Engineer: What surface does the binder cover on this target, a Kre9/Knh1-like N-terminal domain-containing protein from Fomitopsidaceae fungi?

Analyst: A patch of loops, where tyrosine and tryptophan rings lie among small and polar residues. Nothing here is measured in a lab: the structures are computed, and each effect is called from how a prediction rates the interface.

Engineer: The target sequence is: MPYYSLLCLILTLANALTLDTPSTAWEVGDNTTVNWSSTSEDPSTFALQLYEIYYNQLYTVSDDVATSLGSLTFPVPVVSQGSAWTLRAVNASDTTQAPYAQSGVFGIWAI

The starting binder, a nanobody, is: EVQLVESGGGVVQPGGSLRLSCVASRIGYRMGVAAWYRQTPGNQRDWLATIFPDGRTYYADSVKGRFTVSRDNAKNTVYLQMNSLRPEDTALYYCRDDRVPYWGQGTLVTVSS

Computed backbone of the complex, before any changes:
């Protein structure tokens, strides 16, 4: 049964988790909402990170987000401003692995 | 006290094109990671596009294929070429640079028949 088992494994390795890219610039002092879509085959939890892709800066928003929530609202953190921020959903137990999902680019600005 | 100055806005019909420009107010200032945003009254500023000093670009899905961000580092200028304009592109357009902590006055784009 290796053919049937391999086909099932390939299907279960397809990650459907997607993080929505914020459509508006974030401003420190505001609350913001991150949205994502998922299936029951995705990991049940993830760490939500901000990753700035030009200067390679990392900020962890939460290290224990339930995937089934579909969204999270939180205060915009005090991070370096710029227009090269992304969101990442990662394995909280091993952040050296590739992210489960990564958003497109957006901006974070101080007031 | 560096400011960014947006220009090139105007009134166009649907399907039209405009090219916006962004320059720094101080001679010799070198822009870093630059981006374009737009805003309608009562709403937050929407991110449109980002361009790195090395020329890498990123686009919002809403403008991908219609808008092109570019830069001329010798002129210290960043551009936004807007094609196939739609009424929903009507907004005040801003540029940002990663080291200038202020929004400029913006340049108004109106797309109407």
């Amino acid at each position: 049964m290796p053919y049937y088992s391999l086909l099932c494994l390939i299907l279960t390795l397809a990650n459907a988790l997607t993080l929505d890219t914020p459509s508006t610039a974030w401003e420190v002092g505001d609350n913001t909402t991150v949205n994502w879509s998922s299936t029951s085959e995705d990991p049940s939890t993830f760490a939500l990170q901000l990753y700035e892709i030009y200067y390679n800066q990392l900020y962890t928003v939460s290290d224990d987000v339930a995937t089934s929530l579909g969204s999270l609202t939180f205060p915009v953190p005090v991070v370096s401003q710029g227009s090269a921020w992304t969101l990442r959903a990662v394995n909280a137990s091993d952040t050296t692995q590739a992210p489960y999902a990564q958003s497109g680019v957006f901006g974070i600005w101080a007031i | 006290e560096v400011q960014l100055v947006e220009s090139g806005g105007g009134v166009v019909q649907p399907g039209g094109s405009l090219r916006l420009s962004c320059v720094a107010s101080r001679i010799g200032y070198r822009m870093g990671v630059a981006a374009w945003y737009r805003q309608t009254p009562g709403n937050q500023r929407d991110w449109l596009a980002t361009i790195f000093p090395d020329g890498r670009t990123y686009y919002a899905d809403s403008v991908k294929g219609r808008f092109t961000v570019s830069r001329d580092n010798a002129k210290n200028t960043v551009y936004l070429q807007m094609n196939s304009l739609r009424p929903e592109d009507t907004a005040l357009y801003y540029c940002r640079d990663d080291r200038v902590p202020y929004w400029g006055q913006g340049t108004l784009v109106t797309v109407s028949s």

Numbering runs sequentially along each chain, with no antibody scheme. How do the two meet?

Analyst: The nanobody's framework lies along target residues S23 to A25 and against target W109. Its binding loops, CDR1, CDR2 and CDR3, reach the target's I53, Y54 and Y55. Each trial makes a swap in the best design so far, which we call the reference.

Engineer: The first trial is R30S in CDR1, where the arginine has no lasting contact with the target. What happens to binding?

Analyst: It probably stays level, so the reference keeps R30. Serine makes no lasting contact either, which suggests that length and charge matter little here.

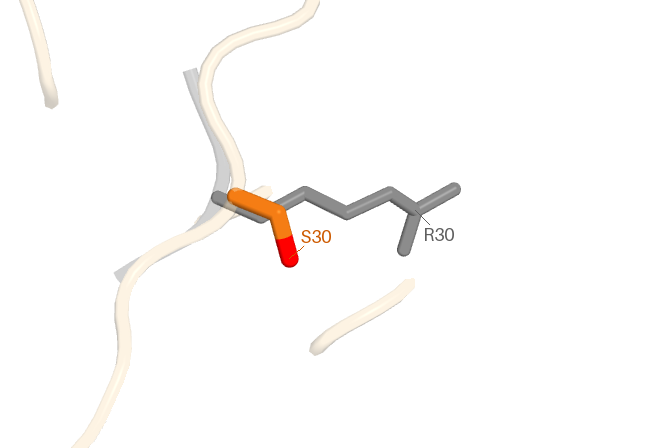
R30S, with no target residue near enough to draw; close-ups show the old side chain in gray, the new one in orange and target residues in blue. These views use one predicted model apiece and draw its polar contacts as dashes; some don't hold up in repeat predictions, and the text doesn't count them.

Engineer: In CDR2, P53 rests against target Y54. Does the P53T variant show enhanced affinity over the reference?

Analyst: No, predicted affinity is diminished, and proline stays. Threonine forms a hydrogen bond to target Y54, but in this design that may not repay the loss of proline's rigidity and its fit against the ring.

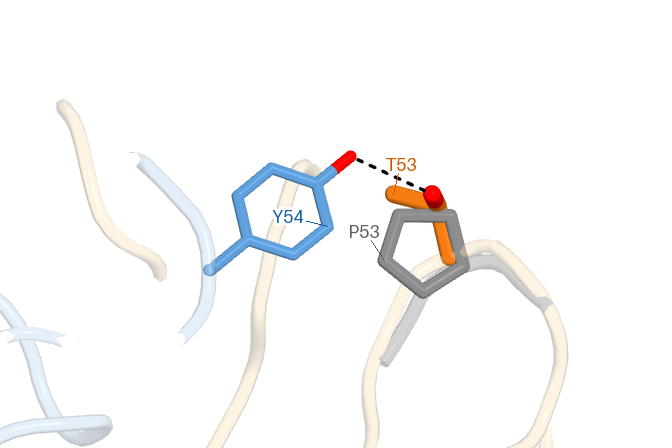
P53T beside target Y54.

Engineer: V33 in CDR1 also leans on target Y54. Judge the V33N variant: does binding drop?

Analyst: No, it is predicted to climb, and this becomes the reference. Asparagine still lies against target Y54, and the contacts change elsewhere. Binder R96 gains hydrogen bonds to target Q81 and the target's A110 backbone, and the backbone of binder D97 bonds to Q81 too. Binder Y37 and T50 lose their hydrogen bonds to target S83, and binder W47 leaves target V105. The polar side chain may let the nanobody settle differently, with CDR3 better anchored.

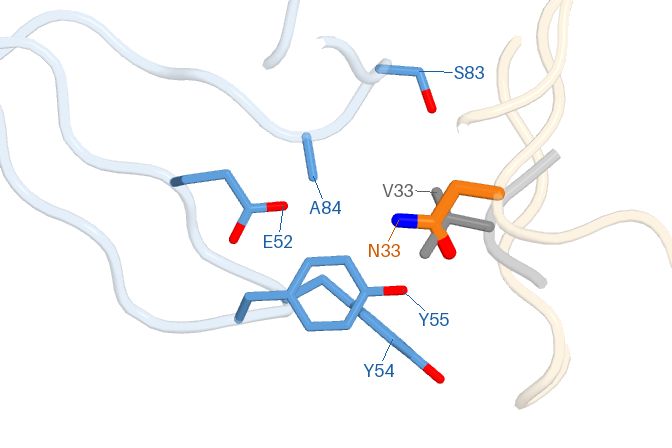
V33N among target E52, Y54, Y55, S83 and A84.

Engineer: In this reference, V100 in CDR3 makes a backbone hydrogen bond to target Q81. How would V100Y change the interaction?

Analyst: It would weaken it greatly, by prediction, so valine stays. The variant has no reliable placement on the target. Tyrosine has the same backbone atoms to offer, so I suspect its bulky ring disturbs the loop that presents them.

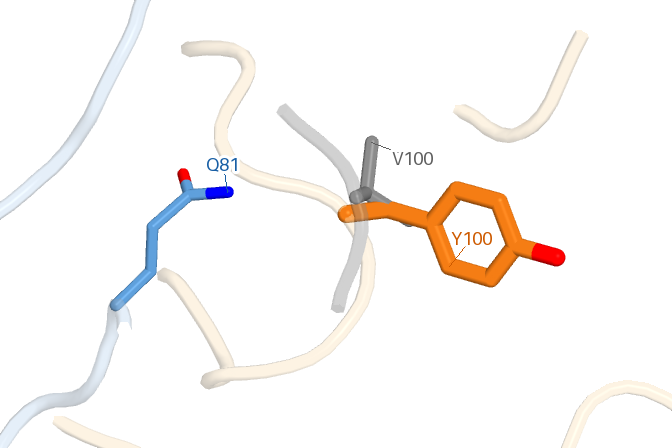
V100Y near target Q81.

Engineer: A35 in CDR1 only grazes target S83 and W109. What happens to binding when the binder carries A35V?

Analyst: It probably deteriorates, and alanine is kept. Valine does press against target W109, and binder Q44 gains a hydrogen bond to target T24, but binder T50 loses contact with target S83. The branched side chain may wedge apart surfaces that fit better around a methyl group.

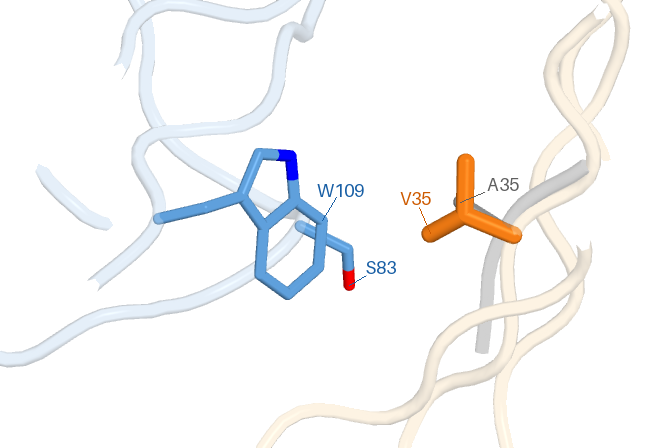
A35V with target S83 and W109.

Engineer: D98 in CDR3 now has a backbone hydrogen bond to target Q81. Does D98E show enhanced affinity over the reference?

Analyst: No, computed affinity is sharply diminished, and the swap is dropped. No dependable complex emerges. Glutamate keeps the charge but is a carbon longer, so the exact reach of the side chain may matter.

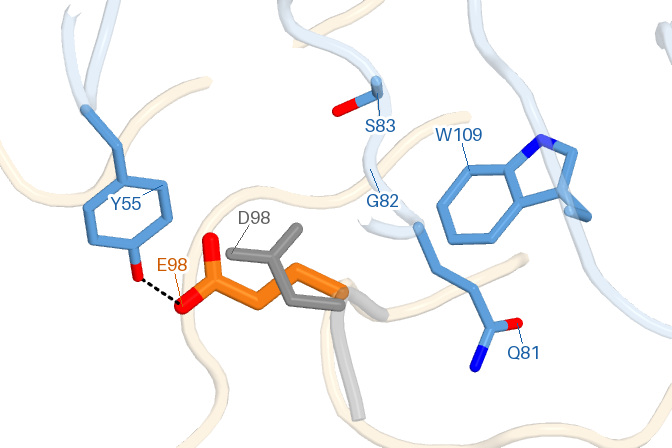
D98E amid target Y55, Q81, G82, S83 and W109.

Engineer: D98V replaces that same aspartate, whose backbone meets target Q81. Judge this variant: does binding drop?

Analyst: Yes, it is predicted to drop steeply, so D98 remains. The binder's position becomes uncertain again. Valine is compact but nonpolar and branched close to the backbone, which may not suit the turn this loop takes.

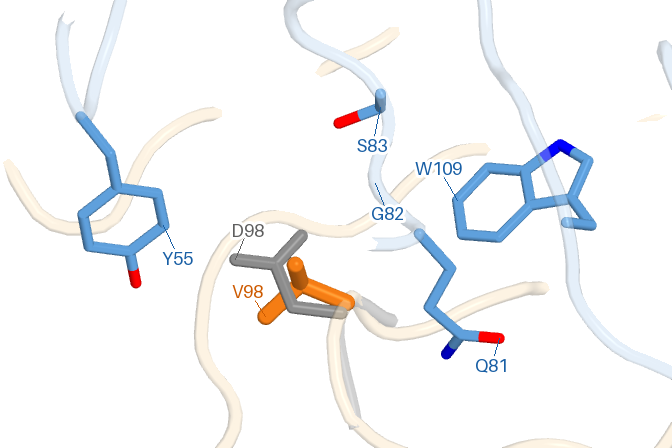
D98V laid onto the earlier design's pose, with target Y55, Q81, G82, S83 and W109.

Engineer: Take P53T in the current reference, where the proline still sits against target Y54. How would it change the interaction?

Analyst: It is expected to strengthen it, and the new reference carries both V33N and P53T. Threonine hydrogen-bonds to target Y54, just as it did when the swap was unfavorable, so that bond alone cannot explain the gain. The only sequence difference between the two trials is binder position 33, which touches the same tyrosine. Perhaps N33 sets up a fit in which threonine is useful. A swap's value can depend on its neighbors.

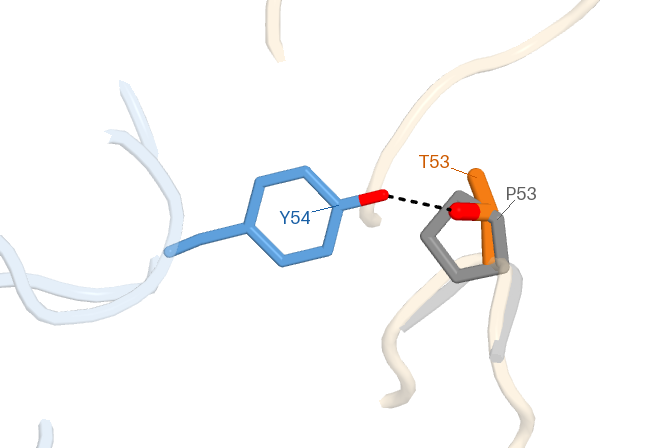
P53T next to target Y54.

Engineer: D97 in CDR3 bonds to target Q81 through its backbone. What happens to binding with D97Q?

Analyst: It probably deteriorates, so the reference is unchanged. Glutamine only brushes target Q81 and W109, and the backbone bond is gone, although binder D98 picks up a hydrogen bond to the target's S83 backbone. The longer, neutral side chain seems to shift the loop.

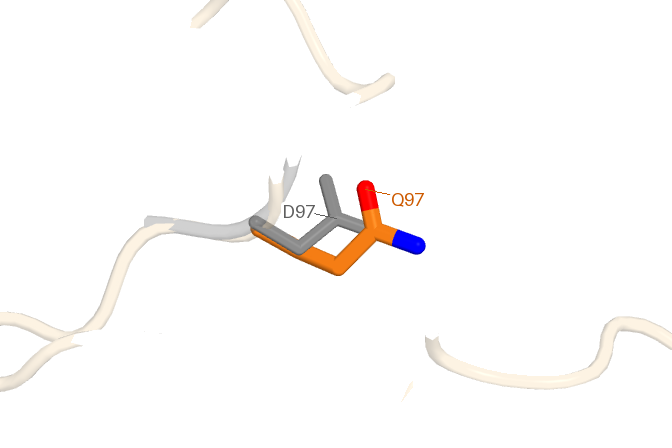
D97Q, with no target residue close enough to draw.

Engineer: R96 in CDR3 lies against target W109 and hydrogen-bonds to target Q81 and the A110 backbone. Does R96Y show enhanced affinity?

Analyst: No, predicted affinity is greatly diminished, and arginine stays. The variant finds no convincing position on the target. Tyrosine can stack on a tryptophan, but its rigid ring and lone hydroxyl probably cannot replace arginine's flexible reach and spread of hydrogen bond donors.

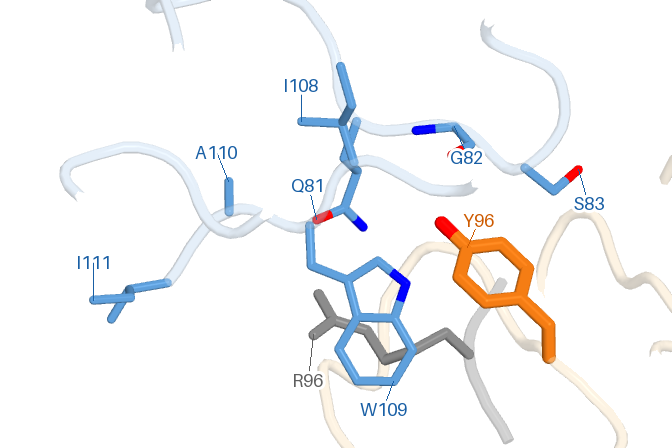
R96Y surrounded by target Q81, G82, S83, I108, W109, A110 and I111.

Engineer: R96E changes that same link to target Q81, W109 and A110. Judge the variant: does binding drop?

Analyst: Yes, the predicted drop is large, and the swap is set aside. There is no trustworthy complex to inspect. Glutamate cannot donate a hydrogen bond to a backbone carbonyl, and it puts negative charge beside binder D97 and D98. Either could contribute.

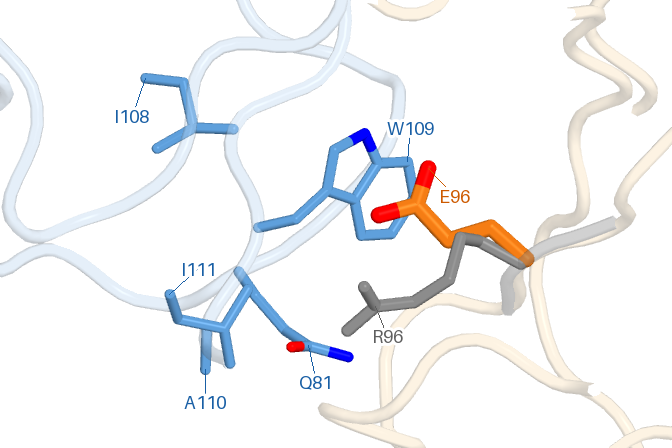
R96E laid onto the earlier design's pose, with target Q81, I108, W109, A110 and I111.

Engineer: P101 in CDR3 makes glancing contact with target Q81, A110 and I111. How would P101V change the interaction?

Analyst: It is expected to weaken it, so proline is retained. Valine still skims target A110 and I111, but binder D97 loses its backbone bond to target Q81, and binder W103 no longer rests on target E27. Proline likely helps by shaping the loop so that other residues can engage.

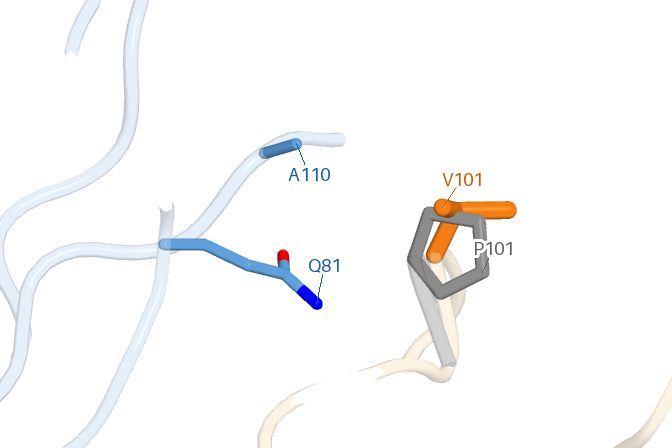
P101V near target Q81 and A110.

Engineer: F52 in CDR2 nestles against target I53, Y54 and A84. What happens to binding with F52Y?

Analyst: It probably deteriorates severely, and F52 stays. The predicted complex is too uncertain to read contacts from. Tyrosine adds just a hydroxyl, so this largely nonpolar spot may lack room for it, or a partner to compensate for the water it sheds.

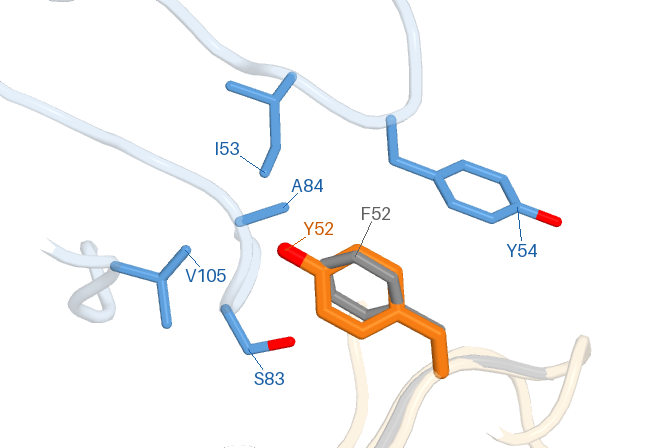
F52Y laid onto the earlier design's pose, with target I53, Y54, S83, A84 and V105.

Engineer: Now R96Q, at the arginine that engages target Q81, W109 and A110. Does it show enhanced affinity over the reference?

Analyst: No, modelled affinity is much diminished, and R96 is kept. Again no placement is reliable. Glutamine can donate hydrogen bonds, but it is shorter and neutral. Taken with tyrosine and glutamate, this suggests the site needs arginine's combination of length, positive charge and donors.

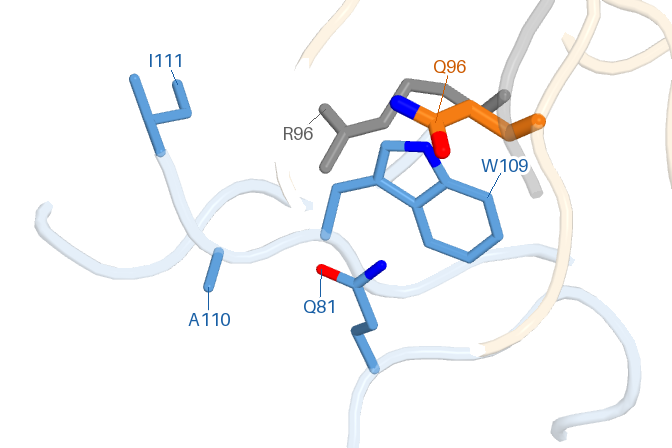
R96Q with target Q81, W109, A110 and I111.

Engineer: Consider D98N, at the aspartate whose backbone bonds to target Q81. Judge this variant: does binding drop?

Analyst: Yes, it drops heavily in the prediction, so aspartate stays. The binder has no well-defined position. Asparagine keeps the size without the charge, glutamate kept the charge without the size, and valine differed in both charge and shape. A backbone contact doesn't explain such selectivity, but a short carboxylate may be needed to hold CDR3 in shape.

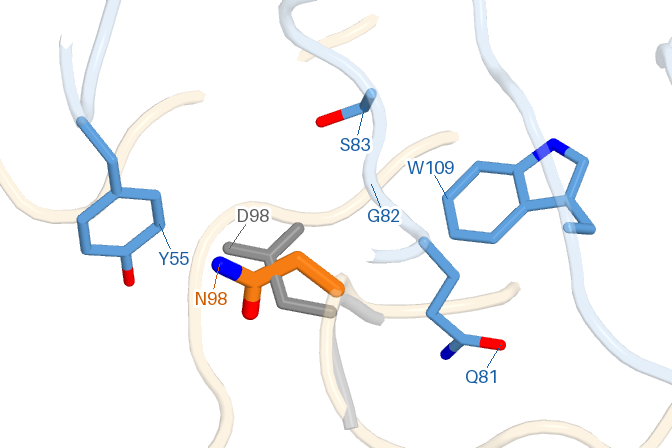
D98N laid onto the earlier design's pose, with target Y55, Q81, G82, S83 and W109.

Engineer: Y58 in CDR2 lies against target V105. How would Y58L change the interaction?

Analyst: It would likely weaken it, and tyrosine stays. Leucine still reaches target V105, and binder D98 gains a hydrogen bond to the target's S83 backbone, but binder F52 loses contact with target I53. The broad ring may help keep F52 seated.

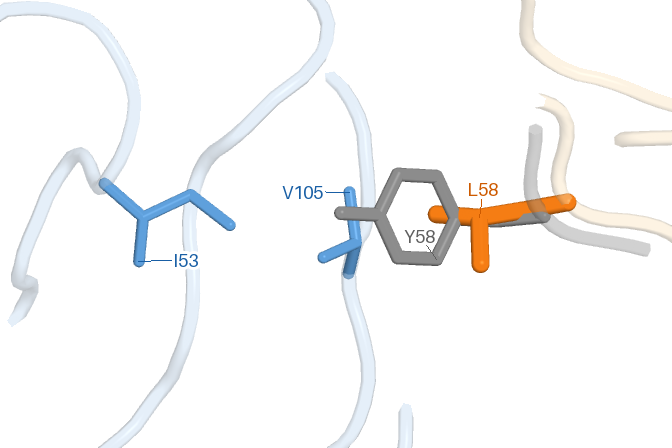
Y58L beside target I53 and V105.

Engineer: Which design comes out best overall?

Analyst: The one with V33N and P53T. Its interface is confidently modelled, and its predicted binding is far better than the starting design's.

Its sequence is: EVQLVESGGGVVQPGGSLRLSCVASRIGYRMGNAAWYRQTPGNQRDWLATIFTDGRTYYADSVKGRFTVSRDNAKNTVYLQMNSLRPEDTALYYCRDDRVPYWGQGTLVTVSS

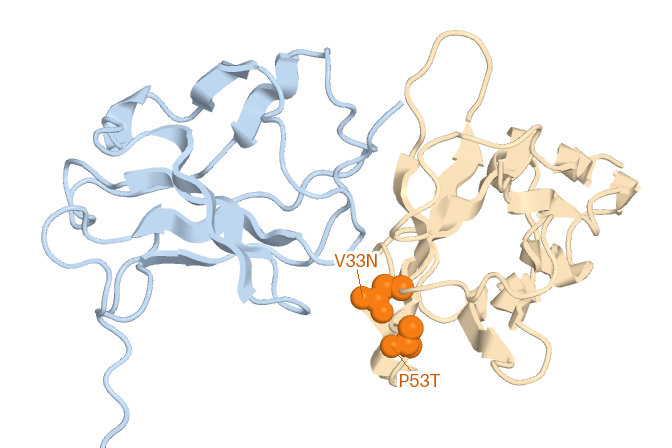
The whole final complex, with the target in pale blue, the binder in pale orange and the side chains that differ from the start as orange spheres.

Engineer: What does this target want from a binder?

Analyst: Around target Y54, the predictions favor binder N33, the unsubstituted ring of F52, and T53, though threonine helps only once N33 is present. They favor the aromatic Y58 against target V105 and a small A35 near target W109.

At target Q81, W109 and A110, they favor arginine at binder position 96. The backbones of binder D97, D98 and V100 also hold target Q81, and that loop fares best with its short aspartates, compact valine and P101.

The framework supplies the rest, although no swap tests it. Binder R45 and W47 pair backbone to backbone with target A25 and S23, R45 forms a salt bridge with target E27, and binder Y37 and W103 lie against target A25 and W109.

The predictions argue against added bulk at binder positions 35 and 100, a hydroxyl on F52, and replacing R96 or D98, even with similar residues. They also caution against valuing a new contact alone, since it can cost others nearby.